Researcher: A glutamate sits on a loop just past a helix in this target, an Lrp/AsnC family transcriptional regulator from Jannaschia, possibly one domain of it.

Target: MNCVFVQVRCRPATAYKVADAIALREIHSELYSTSGEYDLLVKIYVPEGEDVGKFINDNLLDIDGIERTLTTLTFRAF

Starting antibody Fv: VH: EVQLVESGGGLVQPGGSLRLSCAASGYDLTDKFIHWVRQAPGKGLEWVGYNYPLRGTTNYNEKFKGRFTISSDKSKNTAYLQMNSLRAEDTAVYYCSRAGGRRALAYWGQGTLVTVSS VL: DIQMTQSPSSLSASVGDRVTITCRASQAVKKFLAWYQQKPGKAPKLLIYSASKLLTGVPSRFSGSGSGTDFTLTISSLQPEDFATYYCQENYYESITFGQGTKVEIK

Numbering runs sequentially along each chain. How does the antibody meet that glutamate?

Modeller: Every structure and binding effect here comes from computational prediction, not measurement. The glutamate is target E26, met by heavy F33, H35, R102 and R103. Beside it, a target helix presents A23, L24 and R25. Around that patch, the target's acidic D20, E50 and D62 pair with heavy R55, light K53 and light K30, respectively.

Researcher: With heavy A99G+R103A, would the antibody lose grip on the target?

Modeller: No, its predicted grip tightens, and this candidate becomes the current lead. In CDR-H3, R103 forms a salt bridge with target E26 and lies against L24 and R25. With alanine there, backbone hydrogen bonds from heavy A103 and G101 hold E26 instead. Position 99 only grazes E26 either way, while heavy H35 and Y52 lose hydrogen bonds to target E26 and H28. Smaller residues may let the loop's backbone settle around the glutamate, though neither edit can be credited alone.

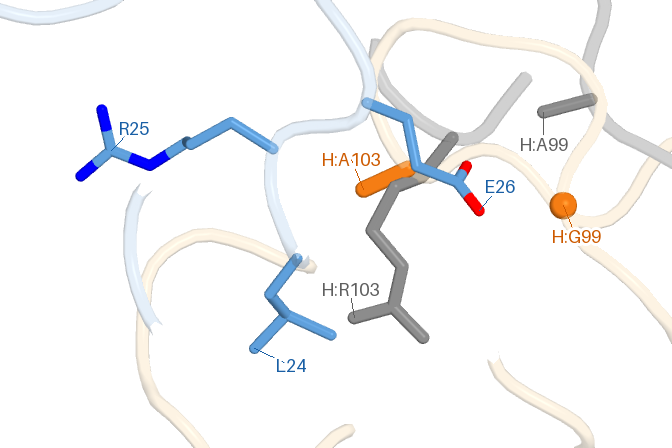
Heavy A99G+R103A beside target L24, R25 and E26, with old side chains gray, new ones orange and target residues blue. The close-ups each come from a single predicted structure, whose polar contacts are dashed; only those that persist from model to model count as bonds in the text.

Researcher: Is heavy F33H expected to enhance affinity or reduce it?

Modeller: It is expected to enhance it, so it joins A99G+R103A in the current lead. Both rings rest against target A23 and L24 from CDR-H1, and heavy R55 merely loses some packing against D20. The smaller, more polar histidine may suit a spot near acidic residues, but the contacts don't explain the gain.

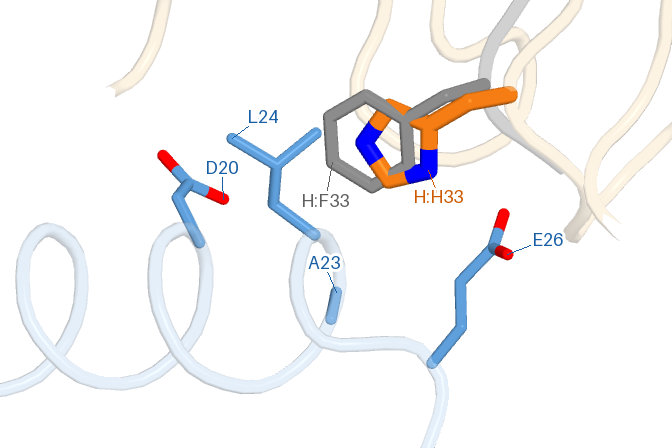
Heavy F33H with target D20, A23, L24 and E26.

Researcher: Which binds more tightly, heavy Y52L+G101K or the current lead?

Modeller: The current lead, by a wide predicted margin. Y52 in CDR-H2 covers target A23, whereas leucine makes no lasting contact. Nor does the lysine at 101, and heavy R102 loses its backbone bond with E26, although G100 gains one. Either the missing ring or a disturbed CDR-H3 could be responsible.

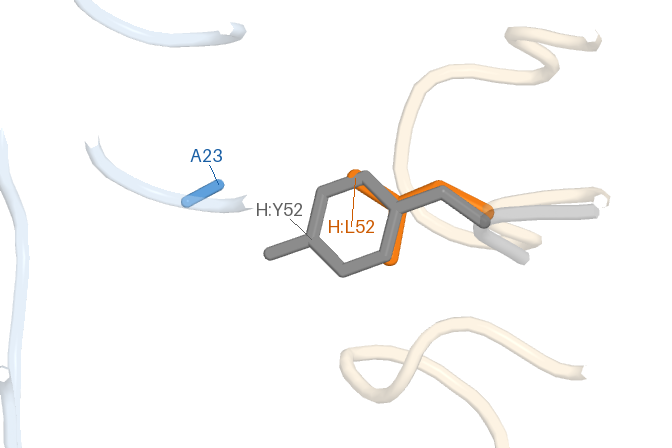
Heavy Y52L with target A23.

Researcher: What's the likely effect of heavy R55K?

Modeller: Likely a large loss in binding. R55 in CDR-H2 forms a salt bridge with target D20, and with lysine the antibody cannot be placed reliably. The charge is unchanged, so arginine's reach and broad hydrogen-bonding tip may be what counts.

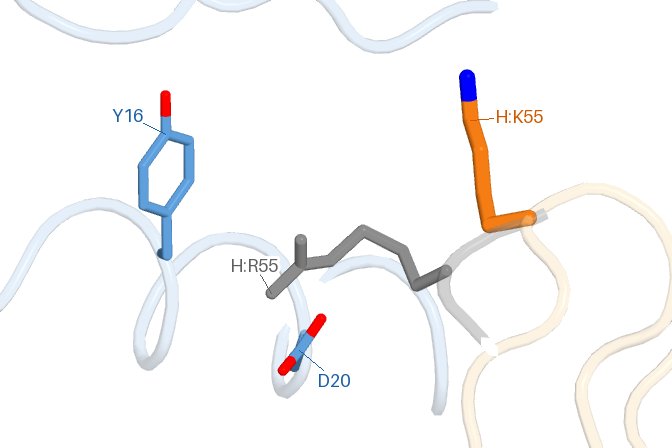
Heavy R55K with target Y16 and D20.

Researcher: Should I expect light E94T to leave binding intact, or change it?

Modeller: Expect a change, much for the worse. E94 in CDR-L3 leans on target L24, while threonine contacts D20 and A21 instead. Heavy H33 gains bonds to E26, but the R55 salt bridge and the bonds from heavy R102 and A103 to E26 disappear. The longer glutamate may help keep the antibody in register along the helix.

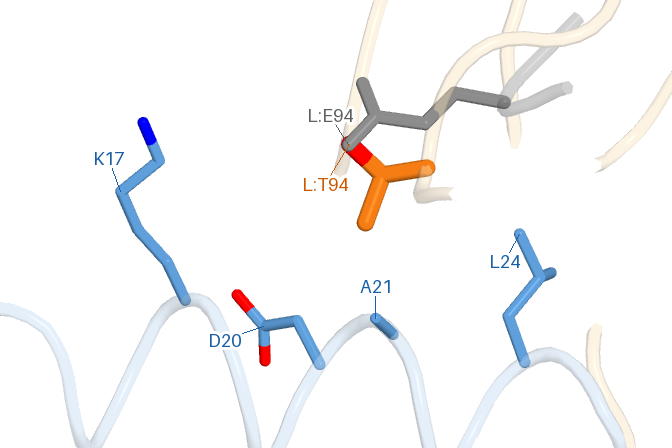
Light E94T with target K17, D20, A21 and L24.

Researcher: Would light K30D loosen the antibody's grip?

Modeller: Yes, sharply, in the prediction. K30 in CDR-L1 pairs with target D62. Aspartate would put one negative charge opposite another, which plausibly explains why no convincing bound arrangement emerges.

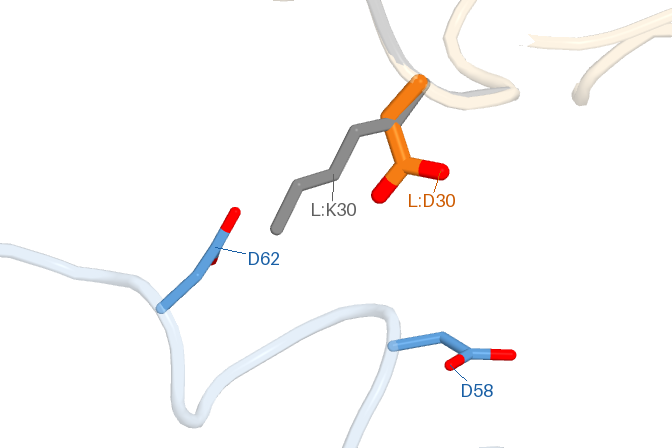
Light K30D laid onto the earlier design's pose, with target D58 and D62.

Researcher: And light K30H, affinity-enhancing or affinity-reducing?

Modeller: It is expected to be strongly reducing. Histidine, shorter and mostly uncharged, only brushes target D62. Light K31 ends up near the like-charged target K54, and both the heavy A103 bond to E26 and the light K53 bridge to E50 go. Avoiding an acid at position 30 seems insufficient: it appears to need a long, positive side chain.

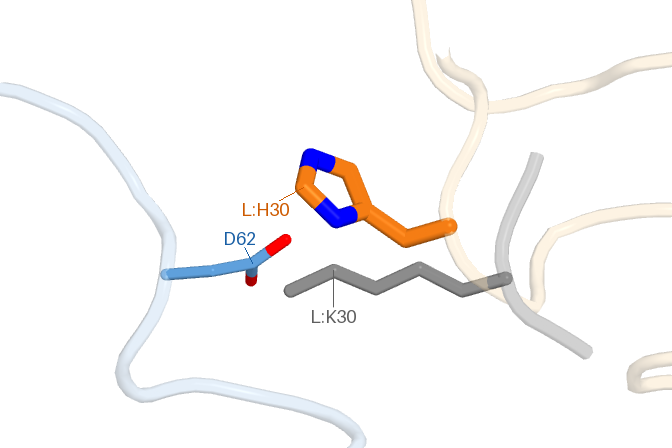
Light K30H with target D62.

Researcher: Compare light Y92D with the current lead. Which holds the target more tightly?

Modeller: The current lead is predicted to bind far more tightly. Y92 in CDR-L3 hydrogen-bonds to target D62, but aspartate stays out of contact. Light K30 also loses its salt bridge there, and heavy A103 its bond to E26. Shorter reach, an added negative charge or both could be at work.

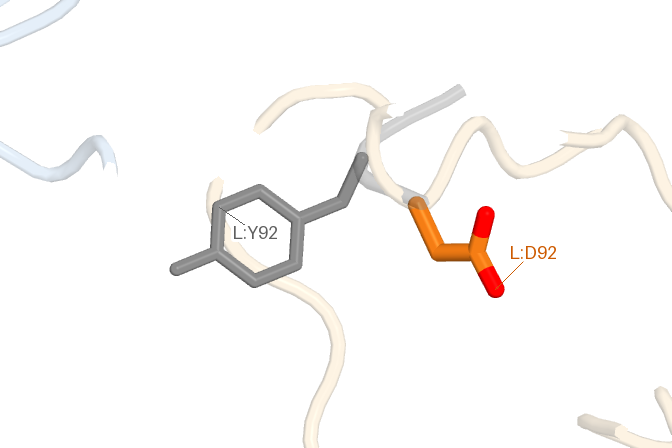
Light Y92D, with the old binder laid onto the new pose and no target residue close enough to draw.

Researcher: What is light F32Y likely to do?

Modeller: It likely weakens binding. F32 in CDR-L1 lies against target R25. Tyrosine keeps that contact and adds hydrogen bonds to R25 and the backbone of D58, so the contacts don't account for the loss. Perhaps the new bonds fail to repay the cost of taking water away from the hydroxyl.

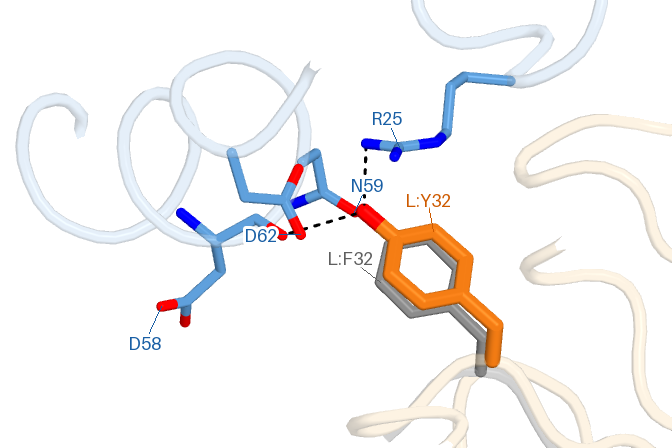
Light F32Y with target R25, D58, N59 and D62.

Researcher: Would heavy P53L + light F32W leave binding intact?

Modeller: No, it is predicted to get much worse. Heavy position 53 stays off the target either way. Tryptophan keeps the contact with target R25, reaches N59 and bonds to D62, but light K30 loses its salt bridge, and heavy R102 and A103 let go of E26. The bigger ring may shift the antibody, or removing proline may reshape CDR-H2.

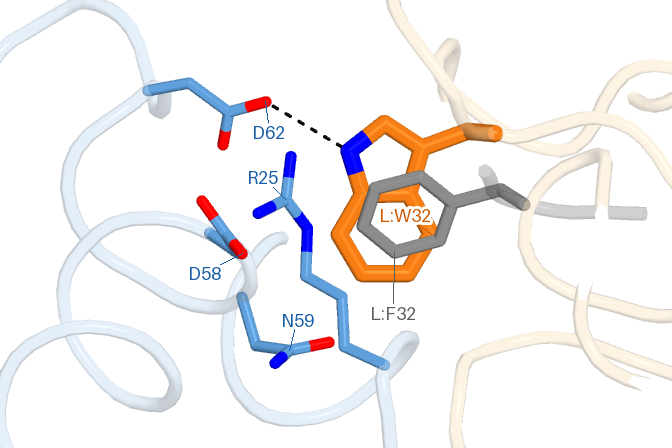
Light F32W with target R25, D58, N59 and D62.

Researcher: Would heavy R55L+G101K cost the antibody grip?

Modeller: Yes, the modelled grip loosens. Leucine trades the salt bridge with target D20 for packing against A19 and D20, while heavy H33 and Y50 take up hydrogen bonds to that aspartate. K101 bonds to E26 through its backbone, but heavy R102 and A103 lose their bonds to it, and R102 its bridge to E50. The replacements apparently fall short, though the two edits can't be separated.

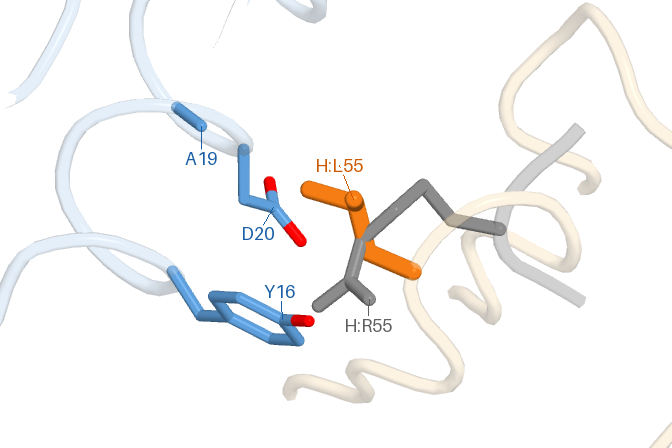
Heavy R55L with target Y16, A19 and D20.

Researcher: Should light K53G raise or lower affinity?

Modeller: It is expected to do neither, and the current lead stays. Glycine in CDR-L2 gives up the salt bridge with target E50 and makes no new contact. Heavy R102 also pairs with E50, which may make this lysine dispensable.

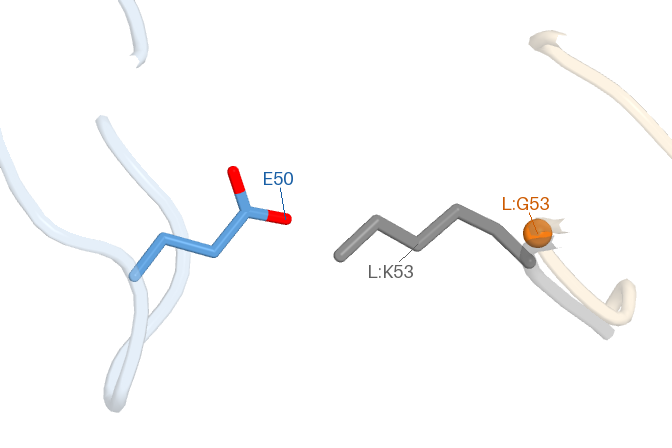
Light K53G with target E50.

Researcher: Between heavy G101K+R102Y and the current lead, which is the tighter binder?

Modeller: The current lead, by far, as computed. R102 bridges to target E50, lies against F55 and bonds backbone to backbone with E26. Tyrosine keeps F55 and adds I27, but loses E50, and its backbone bond moves to R25. K101 only skims the target, and heavy A103 loses its bond to E26. Either edit might unsettle the loop.

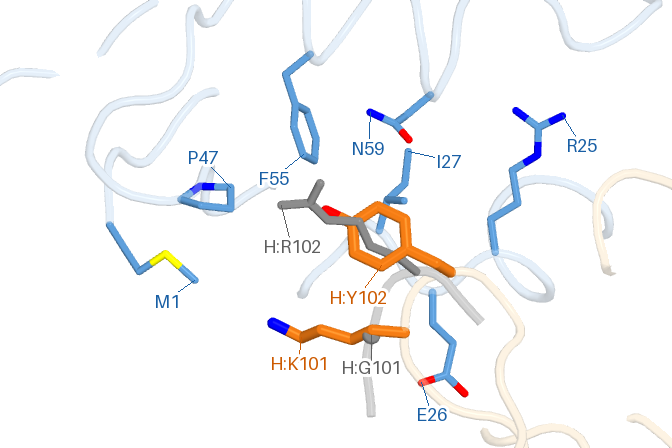
Heavy G101K+R102Y with target M1, R25, E26, I27, P47, F55 and N59.

Researcher: What effect is likely from heavy H33V+R102W?

Modeller: Likely a loss in binding. Valine still touches target A23 and L24. Tryptophan keeps the backbone bond with E26, adds one with R25 and spreads over I27, F55 and N59, but the E50 salt bridge is gone. Extra packing may not replace that charge pair, although losing histidine could also contribute.

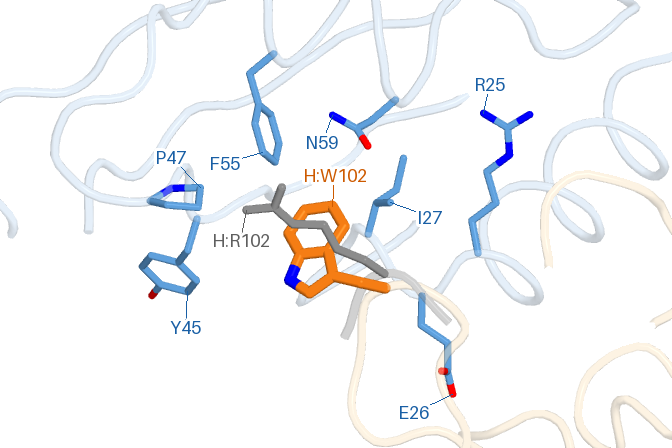
Heavy R102W with target R25, E26, I27, Y45, P47, F55 and N59.

Researcher: Should I expect light Y92N to preserve binding or alter it?

Modeller: Expect it to worsen greatly. Like aspartate, asparagine fails to reach target D62, and again the light K30 salt bridge and heavy A103's bond to E26 vanish. Since asparagine is neutral, the common cause is probably the loss of tyrosine's ring and reach, more than charge.

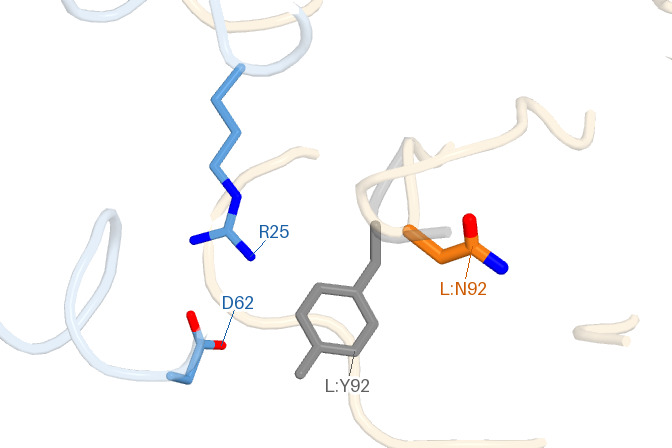
Light Y92N with target R25 and D62.

Researcher: If heavy Y50L were made, would the grip weaken?

Modeller: Yes, it is predicted to weaken greatly. Y50 in CDR-H2 presses against target L24, and with leucine no dependable placement is found. Being hydrophobic seems not to suffice; the broad ring may provide the shape L24 needs.

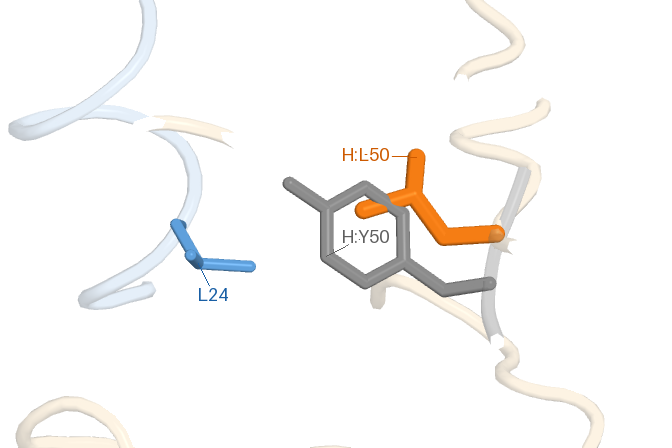
Heavy Y50L with target L24.

Researcher: Is heavy Y50H+G100R expected to help affinity or hurt it?

Modeller: It is expected to hurt badly. Histidine still meets target L24, and arginine, like the glycine before it, hardly contacts E26. Heavy H33 gains a backbone bond to E26, but R102 and A103 lose theirs. The smaller ring or a bulkier CDR-H3 could be the cause.

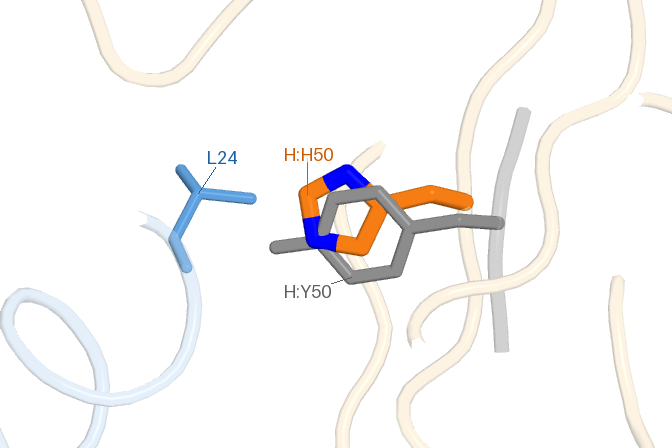
Heavy Y50H with target L24.

Researcher: Which design comes out best overall?

Modeller: The one carrying heavy F33H+A99G+R103A. It is predicted to bind far better than the start, with moderate confidence in the modelled interface.

Final sequences: VH: EVQLVESGGGLVQPGGSLRLSCAASGYDLTDKHIHWVRQAPGKGLEWVGYNYPLRGTTNYNEKFKGRFTISSDKSKNTAYLQMNSLRAEDTAVYYCSRGGGRAALAYWGQGTLVTVSS VL: DIQMTQSPSSLSASVGDRVTITCRASQAVKKFLAWYQQKPGKAPKLLIYSASKLLTGVPSRFSGSGSGTDFTLTISSLQPEDFATYYCQENYYESITFGQGTKVEIK

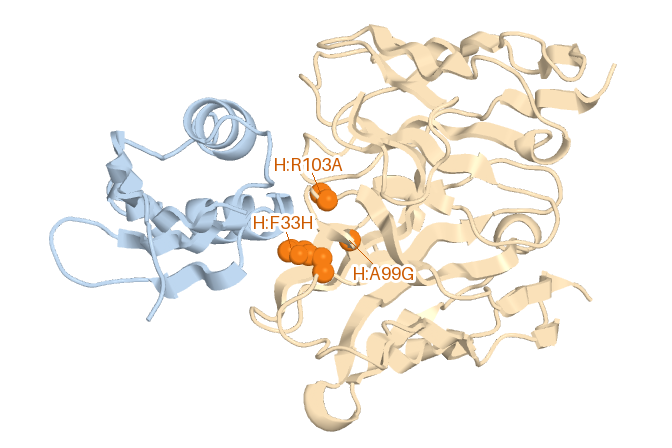
The whole final complex, target pale blue and binder pale orange, with side chains that differ from the start as orange spheres.

Researcher: So what does this target want from a binder?

Modeller: The predictions favor meeting target E26 with the backbone of a CDR-H3 that is small at heavy 99, 100, 101 and 103. Many weaker candidates lose the bonds from heavy R102 or A103 to it. At A23 and L24, they favor rings at heavy H33, Y50 and Y52, alongside the long light E94. Against R25, phenylalanine at light 32 does best.

For the surrounding acids, they favor heavy R55 at D20, heavy R102 at E50, and light K30 with Y92 at D62, while light K53 looks optional. The evidence for heavy 52 and 100 to 102 comes only from combined edits. The predictions argue against shortening the side chains that reach D20, L24 and D62, putting an acid opposite D62, adding bulk to CDR-H3, or assuming that extra contacts mean tighter binding.